User: The target is quercetin 2,3-dioxygenase: MSTVNLTENVDVRRAEDRFKSRFGWLDSKHSFSFGQHFDRSNTHHGLLLVNNDDVVDAGTGFDTHPHRDMEIVTWVLEGSLVHQDSTGHNGIIYPGLAQRMSAGRGILHSEKNDSWTIGGEAHQDPVHFVQMWVVPDEESIVPGYEQLEIDHELLSGSLVPVASGMEKHDGASAIRIQNKYAALHVARLQPGQSVELPEAPFLHLFVPRGSVSLEGAGALTTGDAVRFTATGGQKVTATEAAEILVWEMHATVAA

The starting binder is: MSNEKYIYIVQFFVKGNLPQVAVILDDPDKDAEDVFYDLFDGFGYSEEDLEAQKQEFVKAFNQL

Modelled complex:
């Protein structure tokens, strides 16, 4: 429930100003406070707590670790990531596949760029993905997992929901998340193509690759983000081939 | 009744370089160990691993 009168704001966050973590096998950039990086003025936007932009070497990844009371959405840009969890779900996540894990009352999972062999040789390709955490609207739910391949023609030139808890998206080709106030939209744009952002009190725009122009704010390139408060509907136009991720949020975490 | 919550994300390294993230909720009746067990109990860690995680968690928590 939002109880605050909001002031319009468009807050551009540049790729180079993100928190950075590097562990030899992982190159991770954090839009918000995460891990050893803490800034009390930069912990979330709306319902979005984590927007991590990760590259993971082949044959490595995140060993089994716990989550509780979080909606975790993964979108792969290049390569693939293998999920395995304590409820028995297994999945391979790859470009165009939306993936959600609801941790609820507790789940353990691993996330690895597993080496596969065809003809006896392991692959060497890194995986590049964005992992996003959204607050659930109900605590201690039964853990859950969903993945859904999104038709690439739908993503081409249009901003479409791929993960949502909103009733207005019940008929869409989207996975479900446990927050009725949040939705992730994705678009893949060729130079000159435009989309309009949704209308919501909180939006988060992220450019994981490519270049776009945001109406009223100028150029955004790979790794740039924009946090919108009390404003939406701006036009985003690709200036180079680009992919964009947009969280539409009709609530914020309580302060 | 007050339902205000403060969200802090604290990452711990357990067994080498693997990150582990905890969401910390402000509850004036709970100390750092109480919060730790609320977040990490029930996942089947050995006593040695859980104690190591707790020491790092309590240190990080007290720096907030």
């Amino acid at each position: 429930m939002s109880t605050v009168n909001l002031t319009e704001n468009v807050d551009v966050r540049r790729a180079e100003d993100r928190f950075k973590s590097r562990f030899g096998w992982l190159d991770s950039k954090h839009s918000f406070s995460f891990g050893q990086h803490f800034d009390r003025s930069n912990t979330h936007h709306g319902l979005l707590l984590v927007n991590n932009d990760d590259v993971v070497d082949a044959g490595t990844g995140f060993d089994t670790h716990p989550h509780r009371d979080m909606e975790i959405v993964t979108w792969v840009l290049e390569g693939s990531l293998v999920h395995q969890d304590s409820t028995g779900h297994n999945g391979i996540i790859y470009p165009g596949l939306a993936q959600r894990m609801s941790a609820g009352r507790g789940i353990l999972h691993s996330e690895k760029n597993d080496s596969w062999t065809i003809g006896g040789e392991a692959h060497q390709d890194p995986v590049h993905f964005v992992q996003m955490w959204v607050v659930p609207d109900e605590e201690s739910i039964v853990p859950g997992y969903e993945q859904l391949e999104i038709d690439h023609e739908l993503l081409s030139g249009s901003l479409v929901p791929v993960a949502s808890g909103m009733e207005k998206h019940d008929g869409a080709s989207a996975i479900r998340i446990q927050n009725k106030y949040a939705a992730l939209h994705v678009a893949r744009l060729q130079p000159g193509q435009s989309v309009e952002l949704p209308e919501a009190p909180f939006l988060h725009l992220f450019v994981p690759r490519g270049s776009v122009s945001l109406e009223g704010a100028g150029a955004l390139t790979t790794g740039d983000a924009v946090r919108f408060t009390a404003t939406g509907g701006q036009k985003v136009t690709a200036t180079e081939a680009a992919e964009i991720l947009v969280w539409e949020m009709h609530a914020t975490v309580a302060a | 009744m007050s339902n205000e919550k403060y969200i802090y994300i604290v990452q711990f390294f357990v067994k080498g370089n693997l990150p582990q993230v905890a969401v910390i909720l402000d509850d004036p009746d709970k100390d750092a160990e109480d919060v730790f067990y609320d977040l990490f109990d029930g996942f089947g860690y050995s006593e040695e691993d859980l104690e190591a995680q707790k020491q790092e968690f309590v240190k990080a928590f007290n720096q907030l």

All structures and binding outcomes here are computed predictions, not measurements.

Is predicted binding weaker or stronger with the binder replacements Y6F, V23Y, F43W and L64E?

Model: Weaker, so the start remains the parent sequence. Neither version can be placed reliably on the target, leaving the loss unexplained.

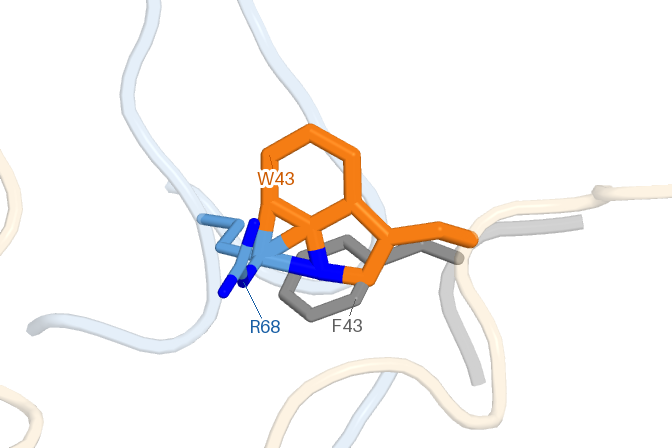
F43W near target Arg68, with the old binder overlaid on the new pose (old side chain gray, new orange, target blue). These views use one predicted model apiece and draw its polar contacts as dashes; the description keeps to bonds found in a majority of the models.

User: Judge the Y6E, I9L, F40I, L64R variant: does predicted binding drop?

Model: No, it holds about steady. Two aromatic rings go, the binding position stays uncertain, and the parent sequence is kept.

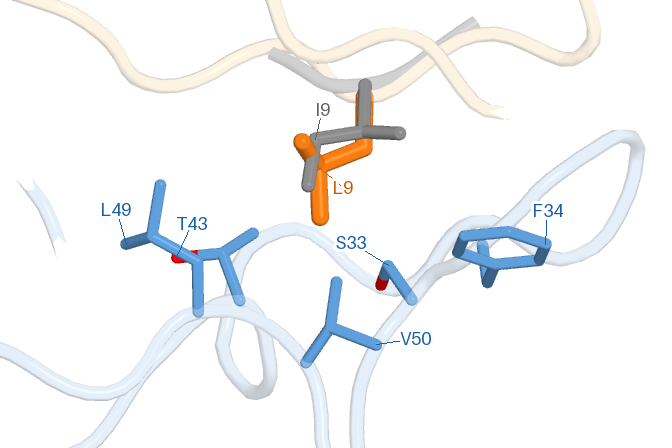
I9L with target Phe34, Leu49 and Val50.

User: Do Q11S, V21L, L39F and F43N reduce modelled binding?

Model: Yes, they reduce it and are discarded. Without a dependable pose, no contact explains why.

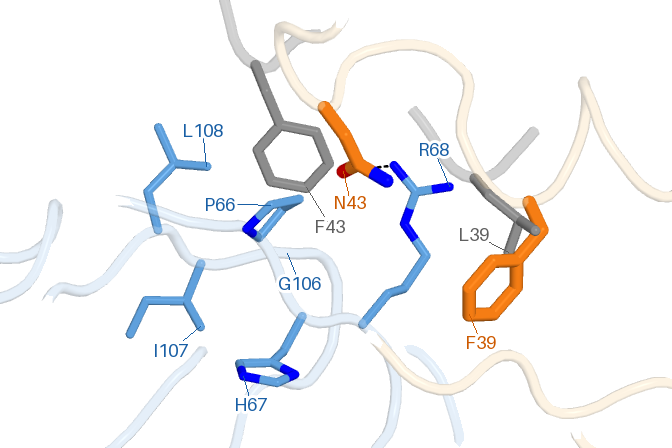
F43N and L39F with target Pro66, Arg68 and Leu108.

User: Weaker or stronger: the binder with D29N, E47D, Q53R and Q63S?

Model: Neither, in the prediction. Making the binder less negative doesn't settle its placement, and the parent sequence stays.

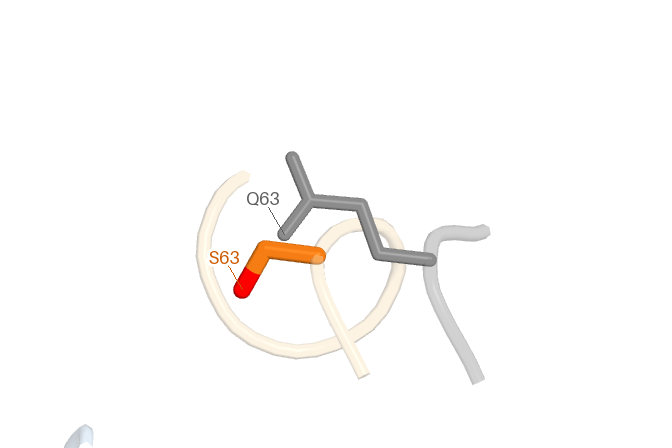
Q63S, with no target residue close enough to draw.

User: Judge Q11L with F43E: does expected binding drop?

Model: No, it stays about level. The pose remains unresolved, and neither replacement is kept.

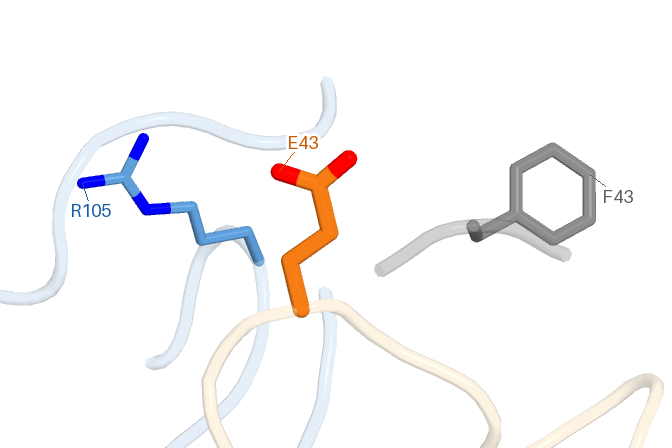
F43E near target Arg105, with the old binder overlaid on the new pose.

User: Do M1W and V21F reduce predicted binding?

Model: No, they increase it, giving a new parent sequence with a credible pose. The binder's Trp1, in a loop, rests against target Leu47 and Val135, while its Phe21, on the second strand, grazes target Gly35. The larger nonpolar surfaces plausibly help, though this trial cannot divide the credit.

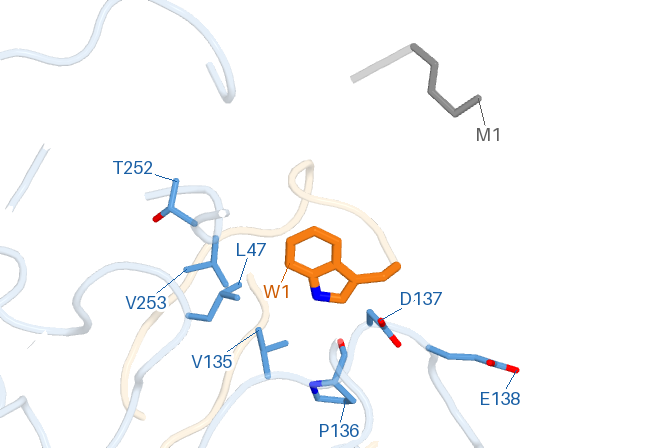
M1W near target Leu47 and Val135, with the old binder overlaid on the new pose.

User: Weaker or stronger with F21V, V23A, L50F and L64I?

Model: Predicted binding is far weaker, so none is kept. The binder's Phe21 grazes target Gly35 in the parent sequence, and its Leu64 meets target Phe38, but the variant has no clear placement. Shrinking two strand residues may remove supporting bulk.

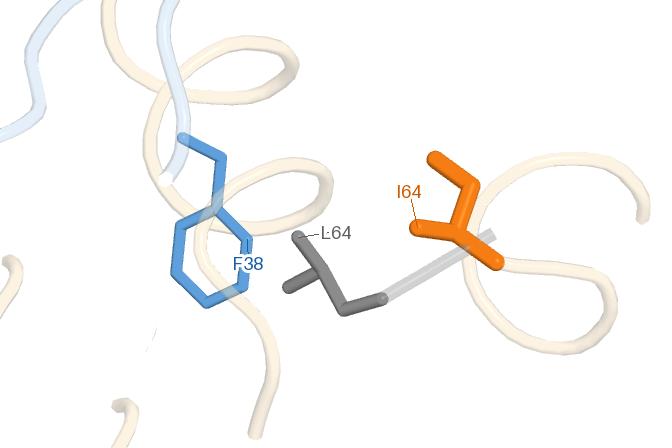
L64I near target Phe38, overlaid on the earlier pose.

User: Judge Y8L, L18V, D41Q and Y45F: does modelled binding drop?

Model: Yes, it drops, and the parent sequence stays. There, binder Asp41 hydrogen-bonds through its backbone to target Arg68, while binder Tyr8, Leu18 and Tyr45 make only glancing contacts. The variant's pose is too uncertain to show which change matters.

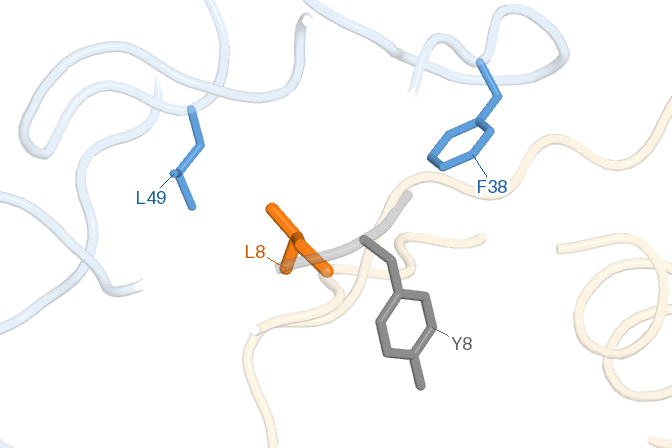
Y8L near target Phe38 and Leu49, overlaid on the earlier pose.

User: Do W1M, F21V and V23A reduce predicted binding?

Model: Yes, sharply, and they are rejected. The rings contacting target Leu47, Val135 and Gly35 go, as does the defined pose. That fits one or both rings helping, although V23A may also contribute.

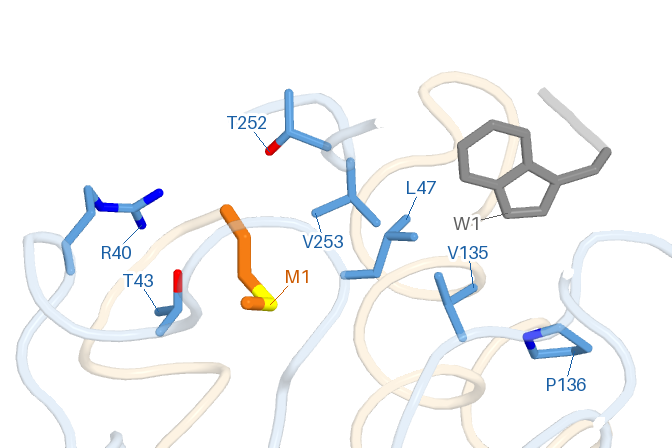
W1M near target Leu47 and Val135, overlaid on the earlier pose.

User: Weaker or stronger: the binder with I9V, P19K, F40Y and F43D?

Model: Far weaker in the prediction, with no reliable placement, so the parent sequence stands. Its Ile9 lies against target Phe34, its Phe40 against target Pro66, and its Phe43 against target Pro66, Arg68 and Gly106 through Leu108. A small, charged aspartate probably covers that last patch poorly, though it is not tested alone.

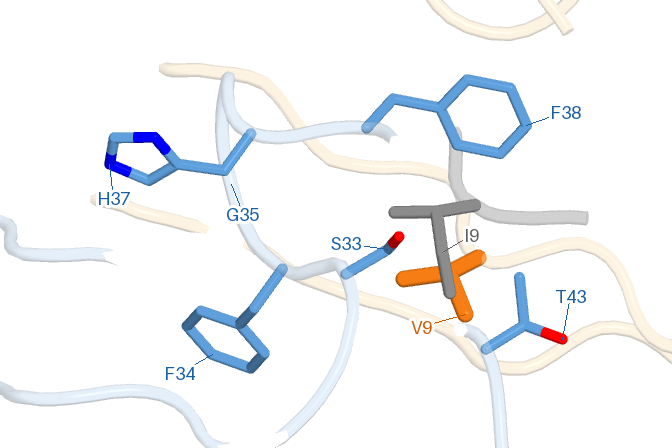
I9V with target Phe34, Gly35 and Phe38.

User: Judge the W1F, K5V, P19F variant: does computed binding drop?

Model: No, it climbs greatly, and this becomes the parent sequence. The pose shifts. Binder Phe19 sits on target Pro66, whereas the proline only brushes target His65. Binder Val5 lies along target Val253 through Ala255, whereas the lysine only skims Ala254. Binder Phe1 has no lasting contact, giving up the tryptophan's patch.

On the first strand, the binder's Ile7, Ile9 and Gln11 gain target Thr43, Val50 and Phe23, respectively. The gain may reflect this broader reseating.

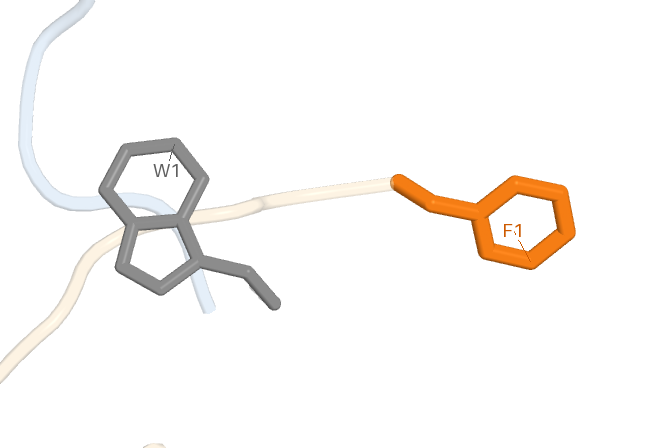
W1F, with the old binder overlaid on the new pose and no target residue close enough to draw.

User: Do V5M, I9L and L64A reduce expected binding?

Model: Yes, severely; the pose becomes uncertain and the parent sequence stays. Its Ile9 nestles among target Phe34, Val50 and Trp133, with a backbone hydrogen bond to target Gly35. Valine and isoleucine branch near the backbone and favor strands, so replacing both may loosen this one. Alanine also offers target Phe38 less surface than leucine.

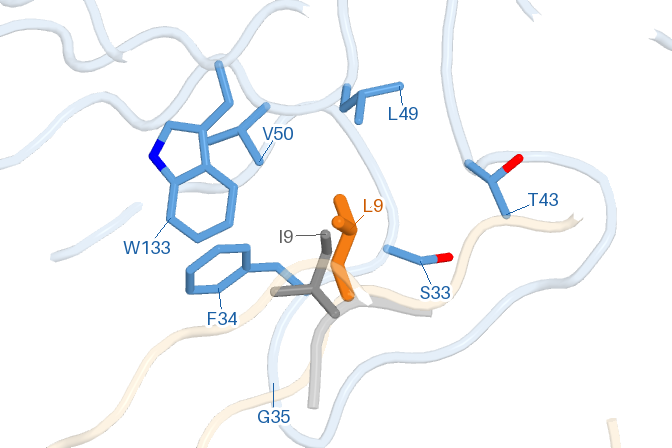
I9L with target Phe34, Gly35, Val50 and Trp133.

User: Weaker or stronger with I7M, F19L, D26A and L64Y?

Model: Far weaker, by prediction, and none is retained. In the parent sequence, binder Ile7 fits against target Thr43, His44, Leu49 and Val253, and binder Phe19 covers target Pro66. Flexible methionine and ringless leucine may fit less well, but the variant offers no trustworthy pose to check.

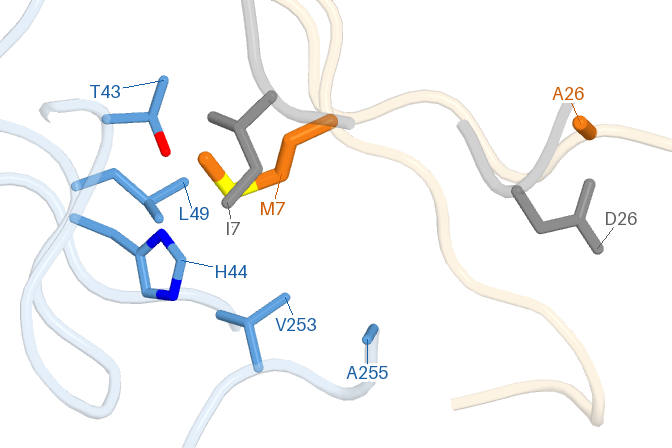
I7M and D26A with target Thr43, Leu49, Val253 and Ala255.

User: Judge Q11Y, F40M and G42D: does predicted binding drop?

Model: Yes, steeply, leaving no settled pose. The parent sequence keeps its Gln11 against target Phe23 and Phe34, its helical Phe40 on target Pro66, and its Gly42 near target Arg68. Tyrosine might crowd the rings, methionine might cover the proline poorly, or aspartate might strain the loop.

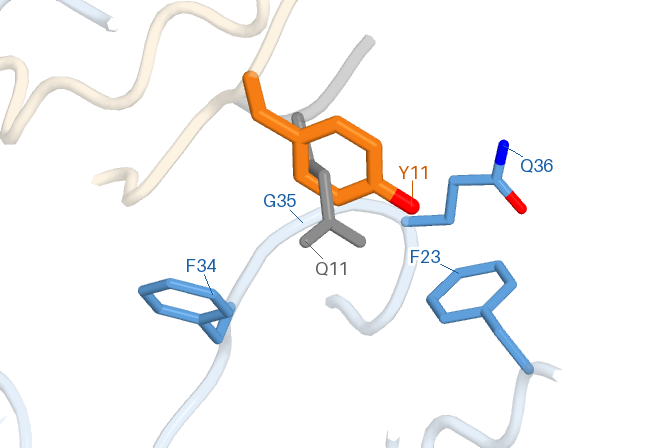
Q11Y with target Phe23 and Phe34.

User: Do F1M, V5K, Q20E and L64I reduce modelled binding?

Model: No, they increase it, and all enter the parent sequence. Binder Lys5 retains contact with target Val253 and Ala254 and adds a backbone-to-backbone hydrogen bond with the latter, while binder Glu4 takes over target Ala255. The binder's Glu20 still meets target Phe34 and Trp133, its Ile64 still meets target Phe38, and its first residue remains unengaged.

The added bond may help, but binder Asp38 loses a backbone bond to target Arg68, so the cause is unclear.

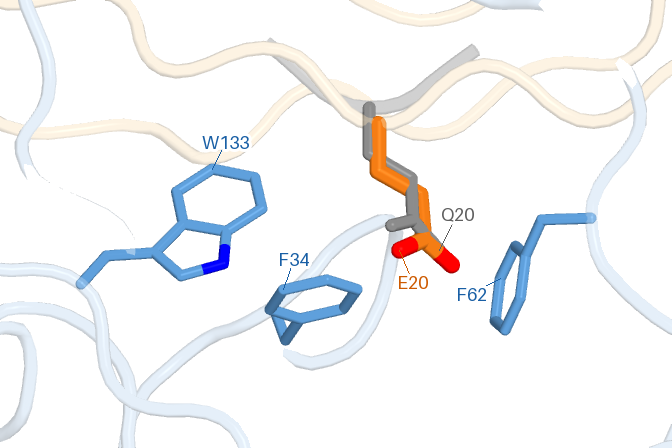
Q20E with target Phe34, Phe62 and Trp133.

User: Weaker or stronger: the binder with L18A, I24L and I64P?

Model: Predicted binding is far weaker, so they are dropped. Binder Leu18 reaches target Phe23, Trp25 and Phe62, whereas alanine merely brushes target His65. I24L loses target Leu49, while binder Pro64 keeps target Phe38. Despite some new contacts elsewhere, the bond to target Ala254 also goes. Vacating the aromatic cluster is a plausible cost.

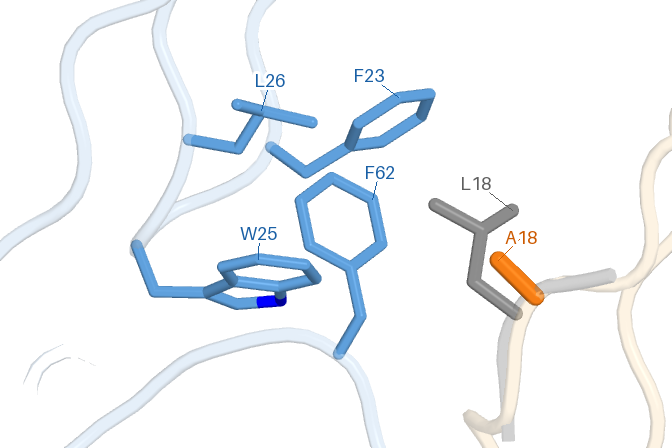
L18A with target Phe23, Trp25 and Phe62.

User: Judge I9D, F21M, F43E and Y45M: does computed binding drop?

Model: Yes, heavily; the placement becomes unreliable and the parent sequence stays. Its Ile9 and Phe43 are closely packed, so acids there probably pay a price for shedding water. The methionines also remove rings from target Pro66 through Arg68 and from target Leu108.

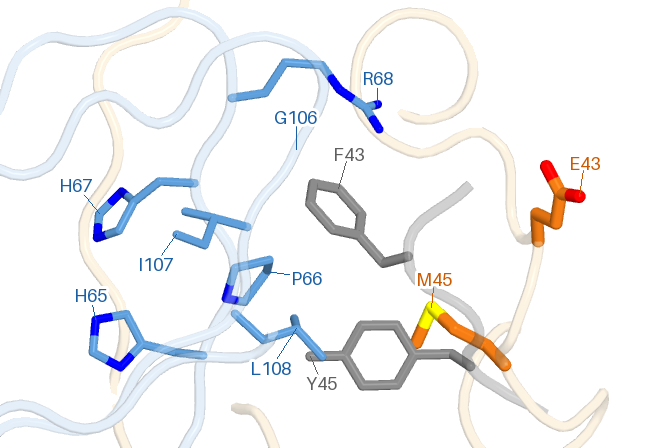
F43E and Y45M near target Pro66, Arg68 and Leu108, overlaid on the earlier pose.

User: Do E4V, I7L, E20F and F43D reduce predicted binding?

Model: Yes, greatly, with no convincing pose, and none is kept. Aspartate again replaces the binder's Phe43 ring, with no evident rescue from nearby target Arg68. Altered branching beside target Leu49 or added bulk beside target Trp133 could also hurt.

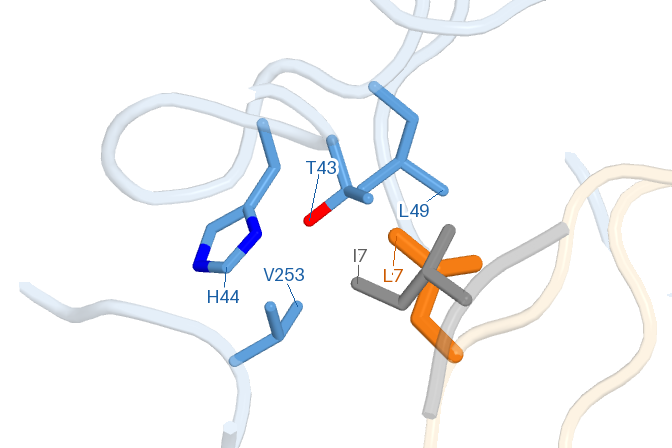
I7L with target Thr43, His44, Leu49 and Val253.

User: Which design is best overall?

Model: The one carrying P19F, Q20E, V21F and L64I, predicted to bind far better than the start, with a confidently modelled interface: MSNEKYIYIVQFFVKGNLFEFAVILDDPDKDAEDVFYDLFDGFGYSEEDLEAQKQEFVKAFNQI

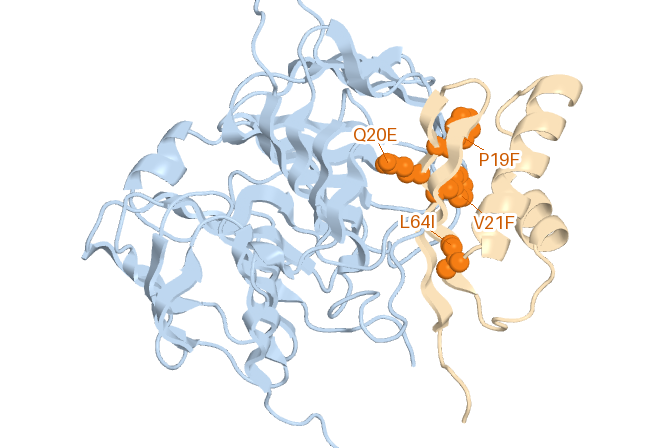
The final complex, with the target pale blue, the binder pale orange and side chains differing from the start as orange spheres.

User: What does this target want from a binder?

Model: The predictions favor two largely nonpolar strands and an aromatic loop. On the first strand, the binder's branched Ile7 and Ile9 cover target Leu49, Val50 and Phe34. On the second, its Leu18 reaches target Phe23, Trp25 and Phe62. The binder's Phe19, Phe21, Phe40 and Phe43 gather around target Pro66, and its backbone hydrogen-bonds to target Gly35, Arg68 and Ala254.

Because the replacements come in groups, individual preferences are inferences. Still, the predictions favor keeping those rings and isoleucines, and avoiding acids at binder positions 9 and 43 or a small side chain at 18.